Q: The target is a DUF1795 domain-containing protein from Methanobacteriaceae: MAPQHYDENGISFNYPANWKTGVITDLPGAVVGISESGNVDVKIFKKQMPADSNLETVYNDSLTNQTIELDEYGYQQISSKTITVDGVRTYENIYQTGKNSTQTRQKIRQVWLEKNGYIYTIICTVIPPEDFPEKNMAFDEIINSFHVS

The starting design is a 75-residue minibinder: MKLIDFFALFESNPALAPLRKKFKKFLKLAAKNKLTKDERKELFKEFREAAKSVDEEDSKKLKTLMITVLQFLLI

Where does it sit?

A: Its fourth helix and tail lie against the target's strands around F45 and the helical stretch from S62 to L70. Its first two helices meet the target loop carrying D26, L27 and P28. Every structure and shift in binding here is a model's forecast rather than a measurement.

Q: The first design changes the binder with I4→V, A30→I and F72→M. In helix 1, I4 touches target I24 and K43; in helix 2, A30 grazes target P28; in helix 4, F72 meets target L27, P28 and F45. What happens?

A: Computed binding holds level. V4 and I30 find no steady partner, while M72 keeps phenylalanine's partners, suggesting that this greasy patch does not require a ring.

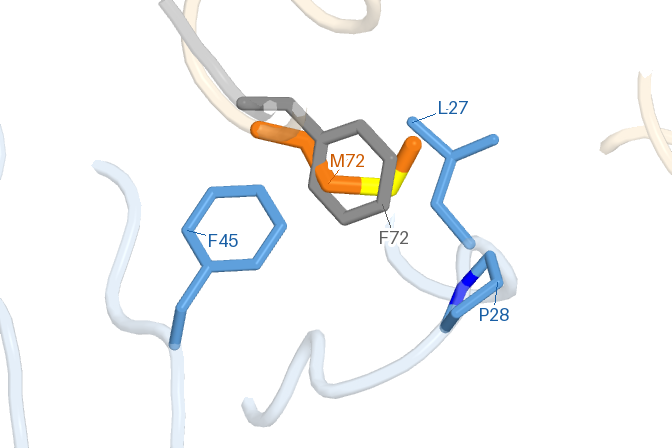
F72→M beside target L27, P28 and F45, with the old side chain gray, the new one orange and the target blue. Dashes in these pictures mark polar contacts in a single prediction; some don't hold up in repeat predictions, and the text doesn't count them.

Q: What about K63→R, in helix 4, where the lysine only brushes target T102 and T104?

A: Predicted affinity stays about the same. Arginine keeps the charge and brushes the same threonines, so the position seems peripheral.

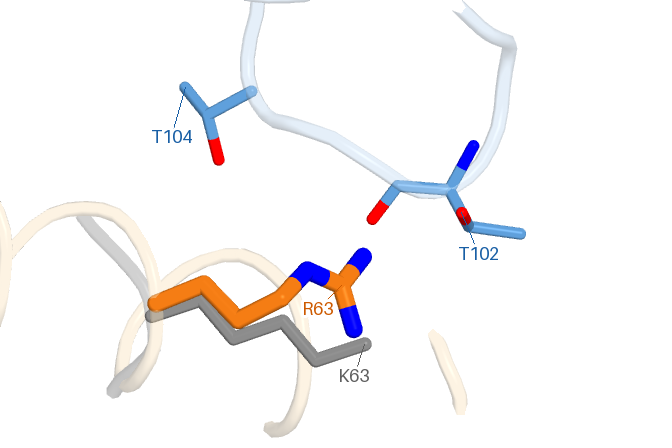
K63→R near target T102 and T104.

Q: K2, in the opening loop, lightly touches target V23 and T25. How does K2→S fare?

A: It ties by the score. Serine makes no lasting contact, and the backbone hydrogen bonds from binder M1 and L3 to target V23 disappear, apparently at little cost.

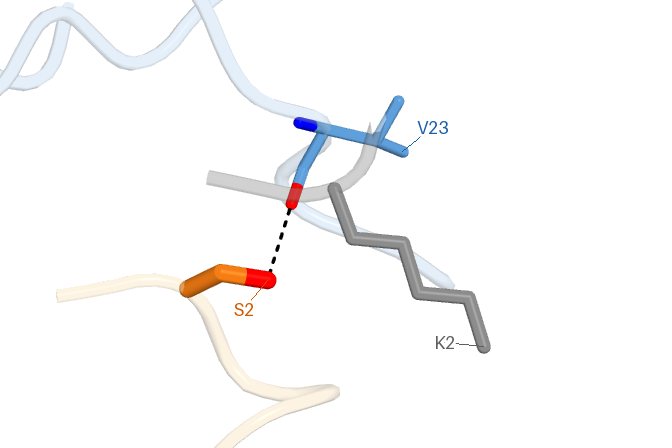
K2→S near target V23, with the old binder overlaid on the new pose.

Q: Take I4→T, L27→V and F72→I together. Besides the contacts of I4 and F72, that involves binder L27, in helix 2, resting on target D26.

A: Computed binding hardly moves. T4 loses its hold, V27 reaches target D26 and L27, and I72 meets target T25, L27 and F45. Another hydrophobic side chain appears adequate at 72.

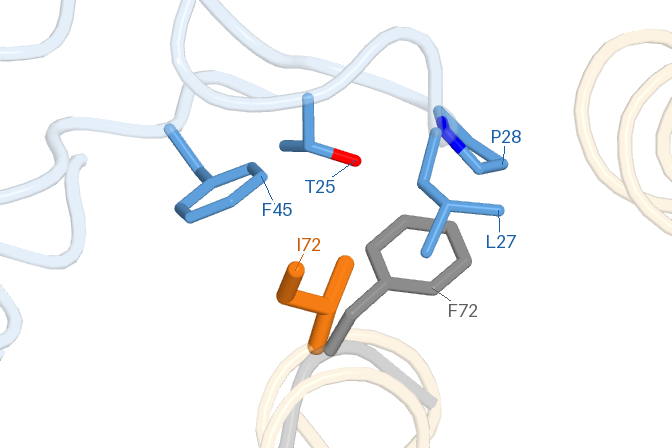
F72→I among target T25, L27, P28 and F45.

Q: And A30→P, R48→Y and I67→V? A30 grazes target P28, R48 in helix 3 forms a salt bridge with target E72, and I67 in helix 4 lies against target Y73 and T104.

A: Predicted affinity falls. P30 and Y48 have no steady partners, and V67 only skims target Q106. The lost charge pair, reduced packing or a proline straining helix 2 could each be responsible.

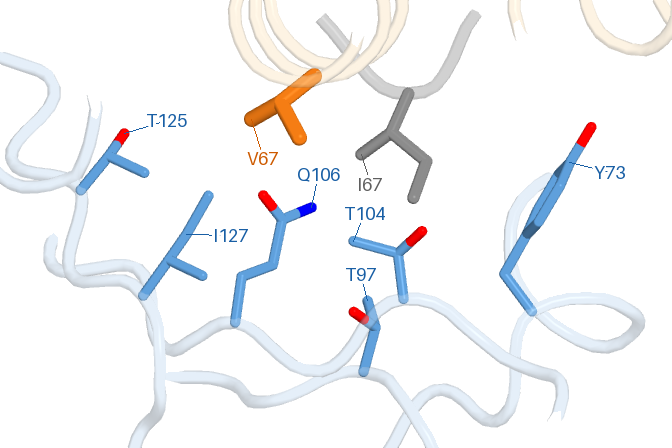
I67→V with target Y73, T104 and Q106 among its neighbours.

Q: Next come I67→K, L74→V and I75→V. I67 has those same partners. L74, in helix 4, packs against target N65, Q66 and E69, its backbone bonding to S62. The terminal I75 touches target F45, W112, T121 and I123, and bonds to K47 through its backbone.

A: This design is far inferior by the score, with no reliable placement on the target. Adding charge at a packing position while shortening two hydrophobic side chains may undermine the fit, but the effects cannot be separated.

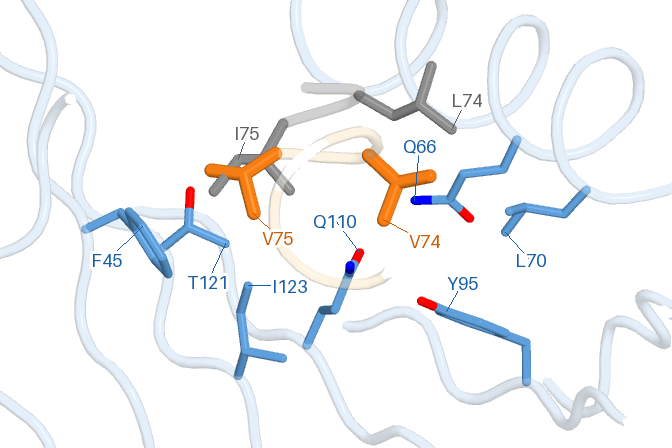
I75→V and L74→V near target F45, Q66, L70 and I123.

Q: What does K2→N do, given the lysine's faint contact with target V23 and T25?

A: Computed binding is essentially unchanged. Asparagine has no stable partner and the backbone bonds to target V23 go again, so this lysine looks dispensable.

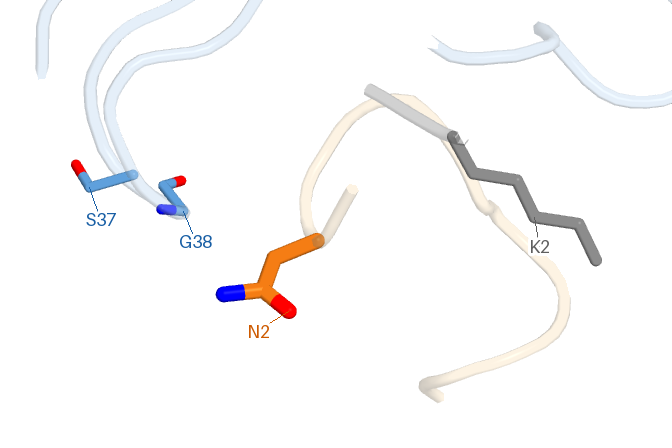
K2→N near target S37 and G38, with the old binder overlaid on the new pose.

Q: How about L74→P alone, replacing the leucine against target N65, Q66 and E69?

A: Predicted affinity falls sharply, and the binder's position becomes uncertain. Proline lacks leucine's reach and the backbone NH a helix needs, so it probably spoils both the packing and the geometry for bonding to target S62.

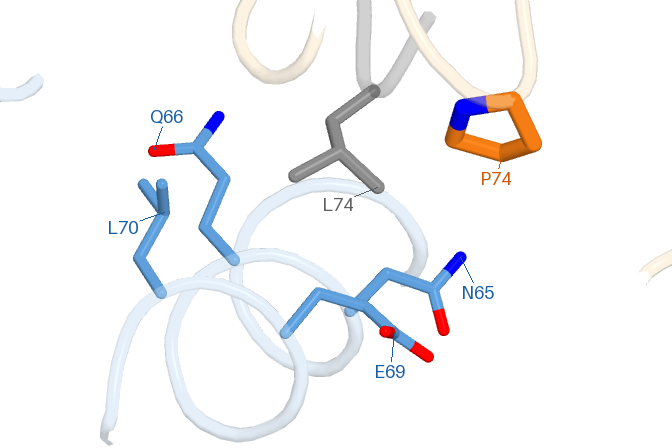
L74→P beside target N65, Q66, E69 and L70, overlaid on the earlier design's pose.

Q: Consider F6→S, A31→K and Q71→F. F6 in helix 1 touches target L27, A31 in helix 2 touches target P28, and Q71 in helix 4 hydrogen-bonds to target Y95.

A: Computed binding goes down steeply, leaving no trustworthy pose. Serine gives up hydrophobic bulk, lysine brings charge to a nonpolar spot, and phenylalanine cannot make glutamine's hydrogen bond. Any of these might matter.

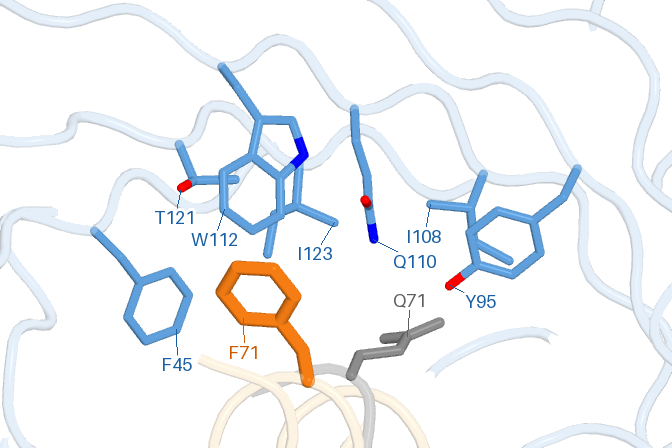
Q71→F near target F45, Y95, W112 and I123.

Q: What if F72→W is the only change, at the patch of target L27, P28 and F45?

A: The design is on a par by the score. Tryptophan keeps those partners and hydrogen-bonds to the backbone of target P28. The pose shifts and binder L3 swaps contacts, perhaps offsetting the new bond.

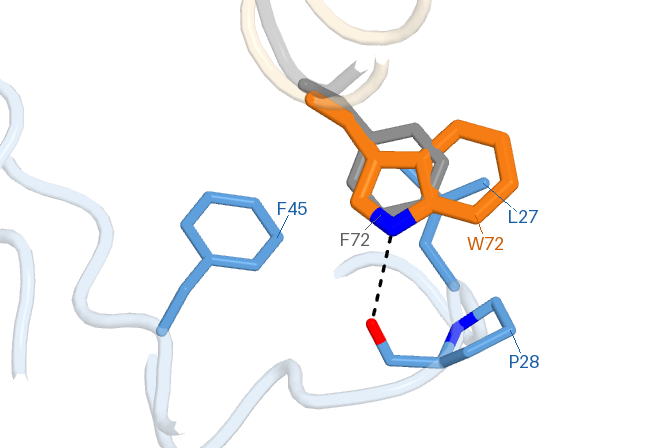
F72→W against target L27, P28 and F45.

Q: Now A30→H, A31→L and I75→S. Both alanines reach only target P28, while I75 sits among target F45, W112, T121 and I123 and bonds to K47.

A: Predicted affinity rises, making this the best design so far, and all three changes carry forward. In a shifted pose, H30 packs against target F45 and K47. L31 covers target P28, G29, F45 and K47 and forms a backbone bond with Q48. S75 retains target F45 and T121, and binder K24 gains a salt bridge to target D26. A bulkier helix 2 plausibly takes over surface from the smaller tail, though no change is isolated.

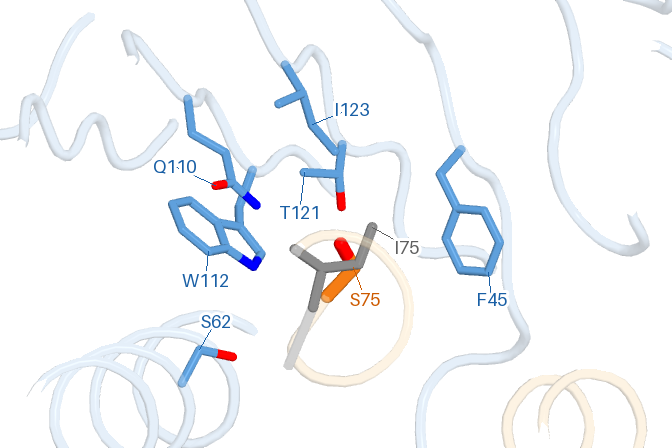
I75→S near target F45, W112, T121 and I123.

Q: On that base, what of K24→Y, N33→F and T64→Q? K24 in helix 2 pairs with target D26. Loop residue N33 bonds to target K47 and the Q48 backbone and touches P50. T64 in helix 4 bonds to target T104.

A: Predicted affinity falls a long way, and no dependable pose emerges. Tyrosine removes a charge, phenylalanine removes hydrogen-bonding groups, and glutamine may be too long for threonine's place. Their individual costs are unknown.

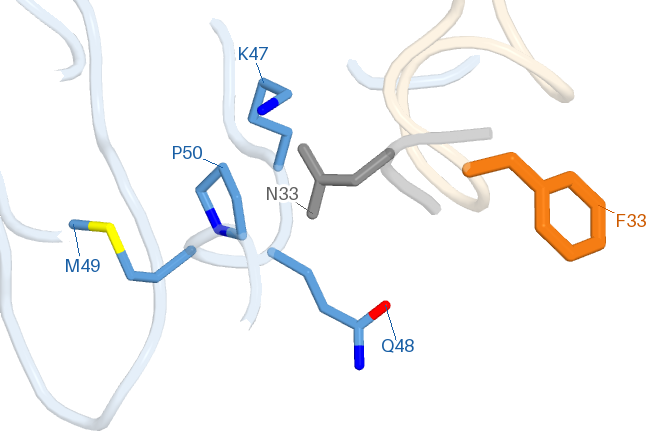
N33→F beside target K47, Q48, M49 and P50, overlaid on the earlier design's pose.

Q: And I4→L, L31→K and L74→F? I4 now just grazes target V23, L31 spans the patch around target P28 and F45, and L74 still lies along target N65, Q66 and E69.

A: By the score, this is much inferior. L4 touches target I24, but K31 has no steady contact, and F74 loses target Q66 and the bond to S62. Lysine likely suits the nonpolar patch poorly, and the ring may fit less snugly than leucine.

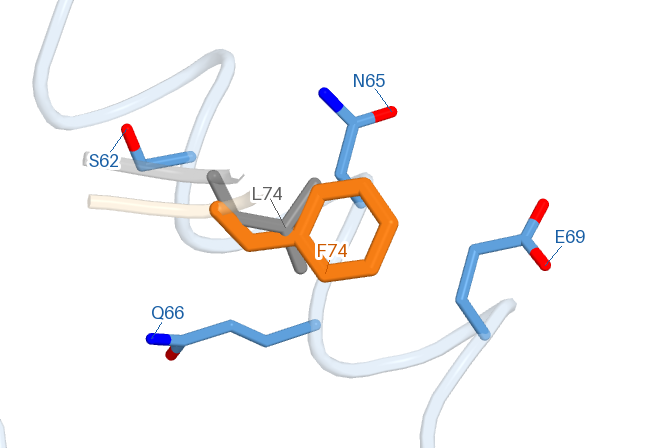
L74→F beside target S62, N65, Q66 and E69.

Q: What follows from M1→Q, K24→N and L70→M? The terminal M1 skims target G38 and N39, K24 pairs with target D26, and binder L70, in helix 4, packs against target E69, L70 and Y73.

A: Computed binding stays roughly where it is, so these changes are not kept. Q1 makes a backbone bond to target V23, N24 loses the salt bridge, and M70 keeps leucine's partners. Gains and losses may cancel.

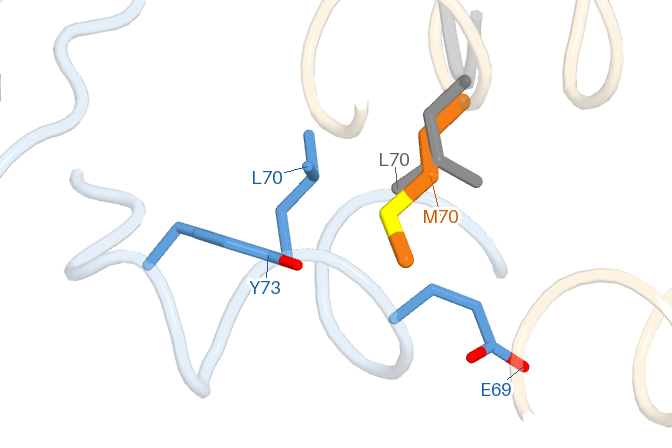
L70→M against target E69, L70 and Y73.

Q: What about L70→M by itself, against the same three target residues?

A: Computed binding goes up, and this becomes the best design so far. M70's partners are unchanged, so its contacts alone don't explain the gain; flexible methionine may simply fit better. Binder F44 now touches target E69, whose salt bridge passes from binder R40 to R48. By comparison, M1→Q and K24→N together seem to cancel the benefit, possibly through the lost charge pair.

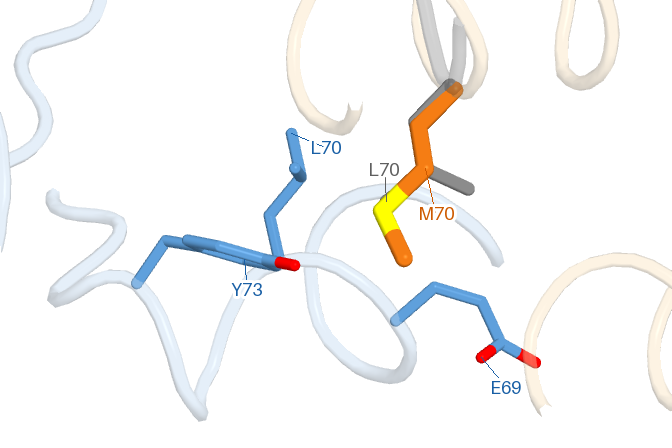
The single change L70→M beside target E69, L70 and Y73.

Q: With M70 kept, how do K24→R, F44→W and F72→Y fare? K24 pairs with target D26 and touches L27 and P28. F44, in helix 3, rests on target E69. F72 contacts target L27, A30, K43, F45 and I123.

A: Predicted affinity falls. Each newcomer makes a hydrogen bond: R24 to the target's D26 backbone, W44 to its E69 and Y72 to its P28 backbone. Yet the D26 salt bridge goes, Y72 packs less widely, and binder L27, H30 and L31 leave target F45. The new bonds apparently do not repay those losses.

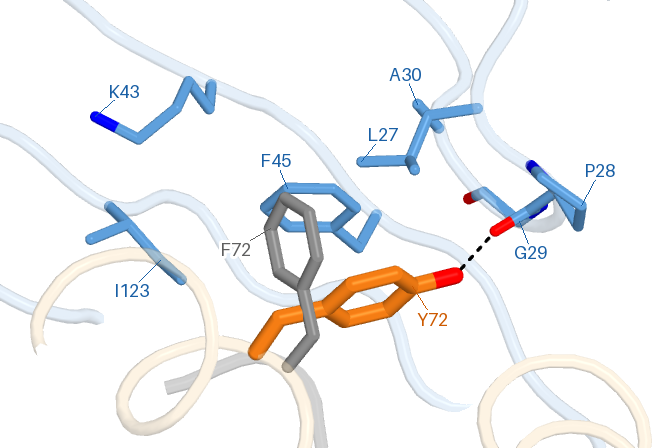
F72→Y among target L27, P28, F45 and I123.

Q: And M1→Y, F44→N and T68→Q? M1 brushes target N39, F44 rests on target E69, and T68 in helix 4 packs against target K43.

A: The design is inferior by the score. Y1 remains marginal, N44 bonds to target E72 and Y73 instead, and Q68 only grazes target K43, Q106 and T125. Binder L31 loses its backbone bond to target Q48. Looser packing is a possible cause, though no single change can be blamed.

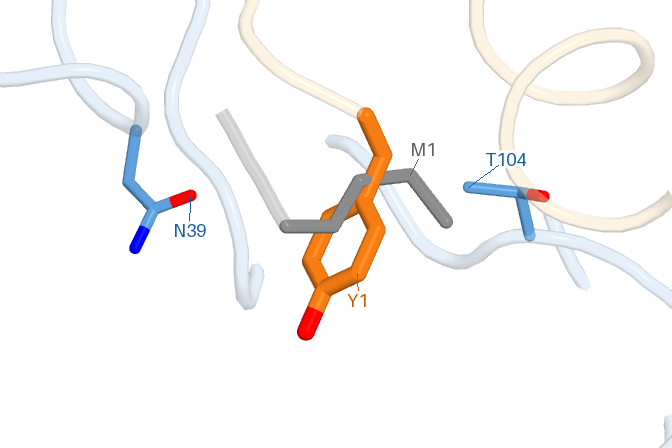
M1→Y with target N39 and T104.

Q: Which design is best overall?

A: The one carrying A30→H, A31→L, I75→S and L70→M, with a confidently modelled interface and predicted affinity far above the start: MKLIDFFALFESNPALAPLRKKFKKFLKLHLKNKLTKDERKELFKEFREAAKSVDEEDSKKLKTLMITVMQFLLS

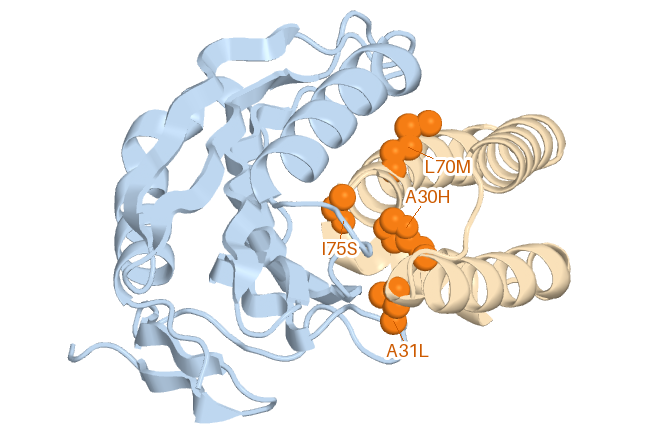
The final complex, with the target pale blue, the binder pale orange and side chains that differ from the start as orange spheres.

Q: What does this target want from a binder?

A: The predictions favor broad packing over the target's L27, P28 and F45, supplied by binder L27, H30, L31 and F72, with a small serine at 75. Position 72 accepts several hydrophobic shapes in the starting pose. Along the target's helix and nearby Y73, they favor methionine at 70, leucine at 74 and isoleucine at 67.

Polar contacts frame that packing: binder K24 with target D26, R48 with target E69 and E72, N33 with target K47 and Q48, T64 with target T104, and Q71 with target Y95. These look worth keeping, though none is changed alone. Binder positions 2 and 63 appear tolerant.

The predictions argue most directly against proline at 74. From combined changes, they also caution against valine or phenylalanine there, lysine at 31 or 67, and trading close packing for extra hydrogen bonds.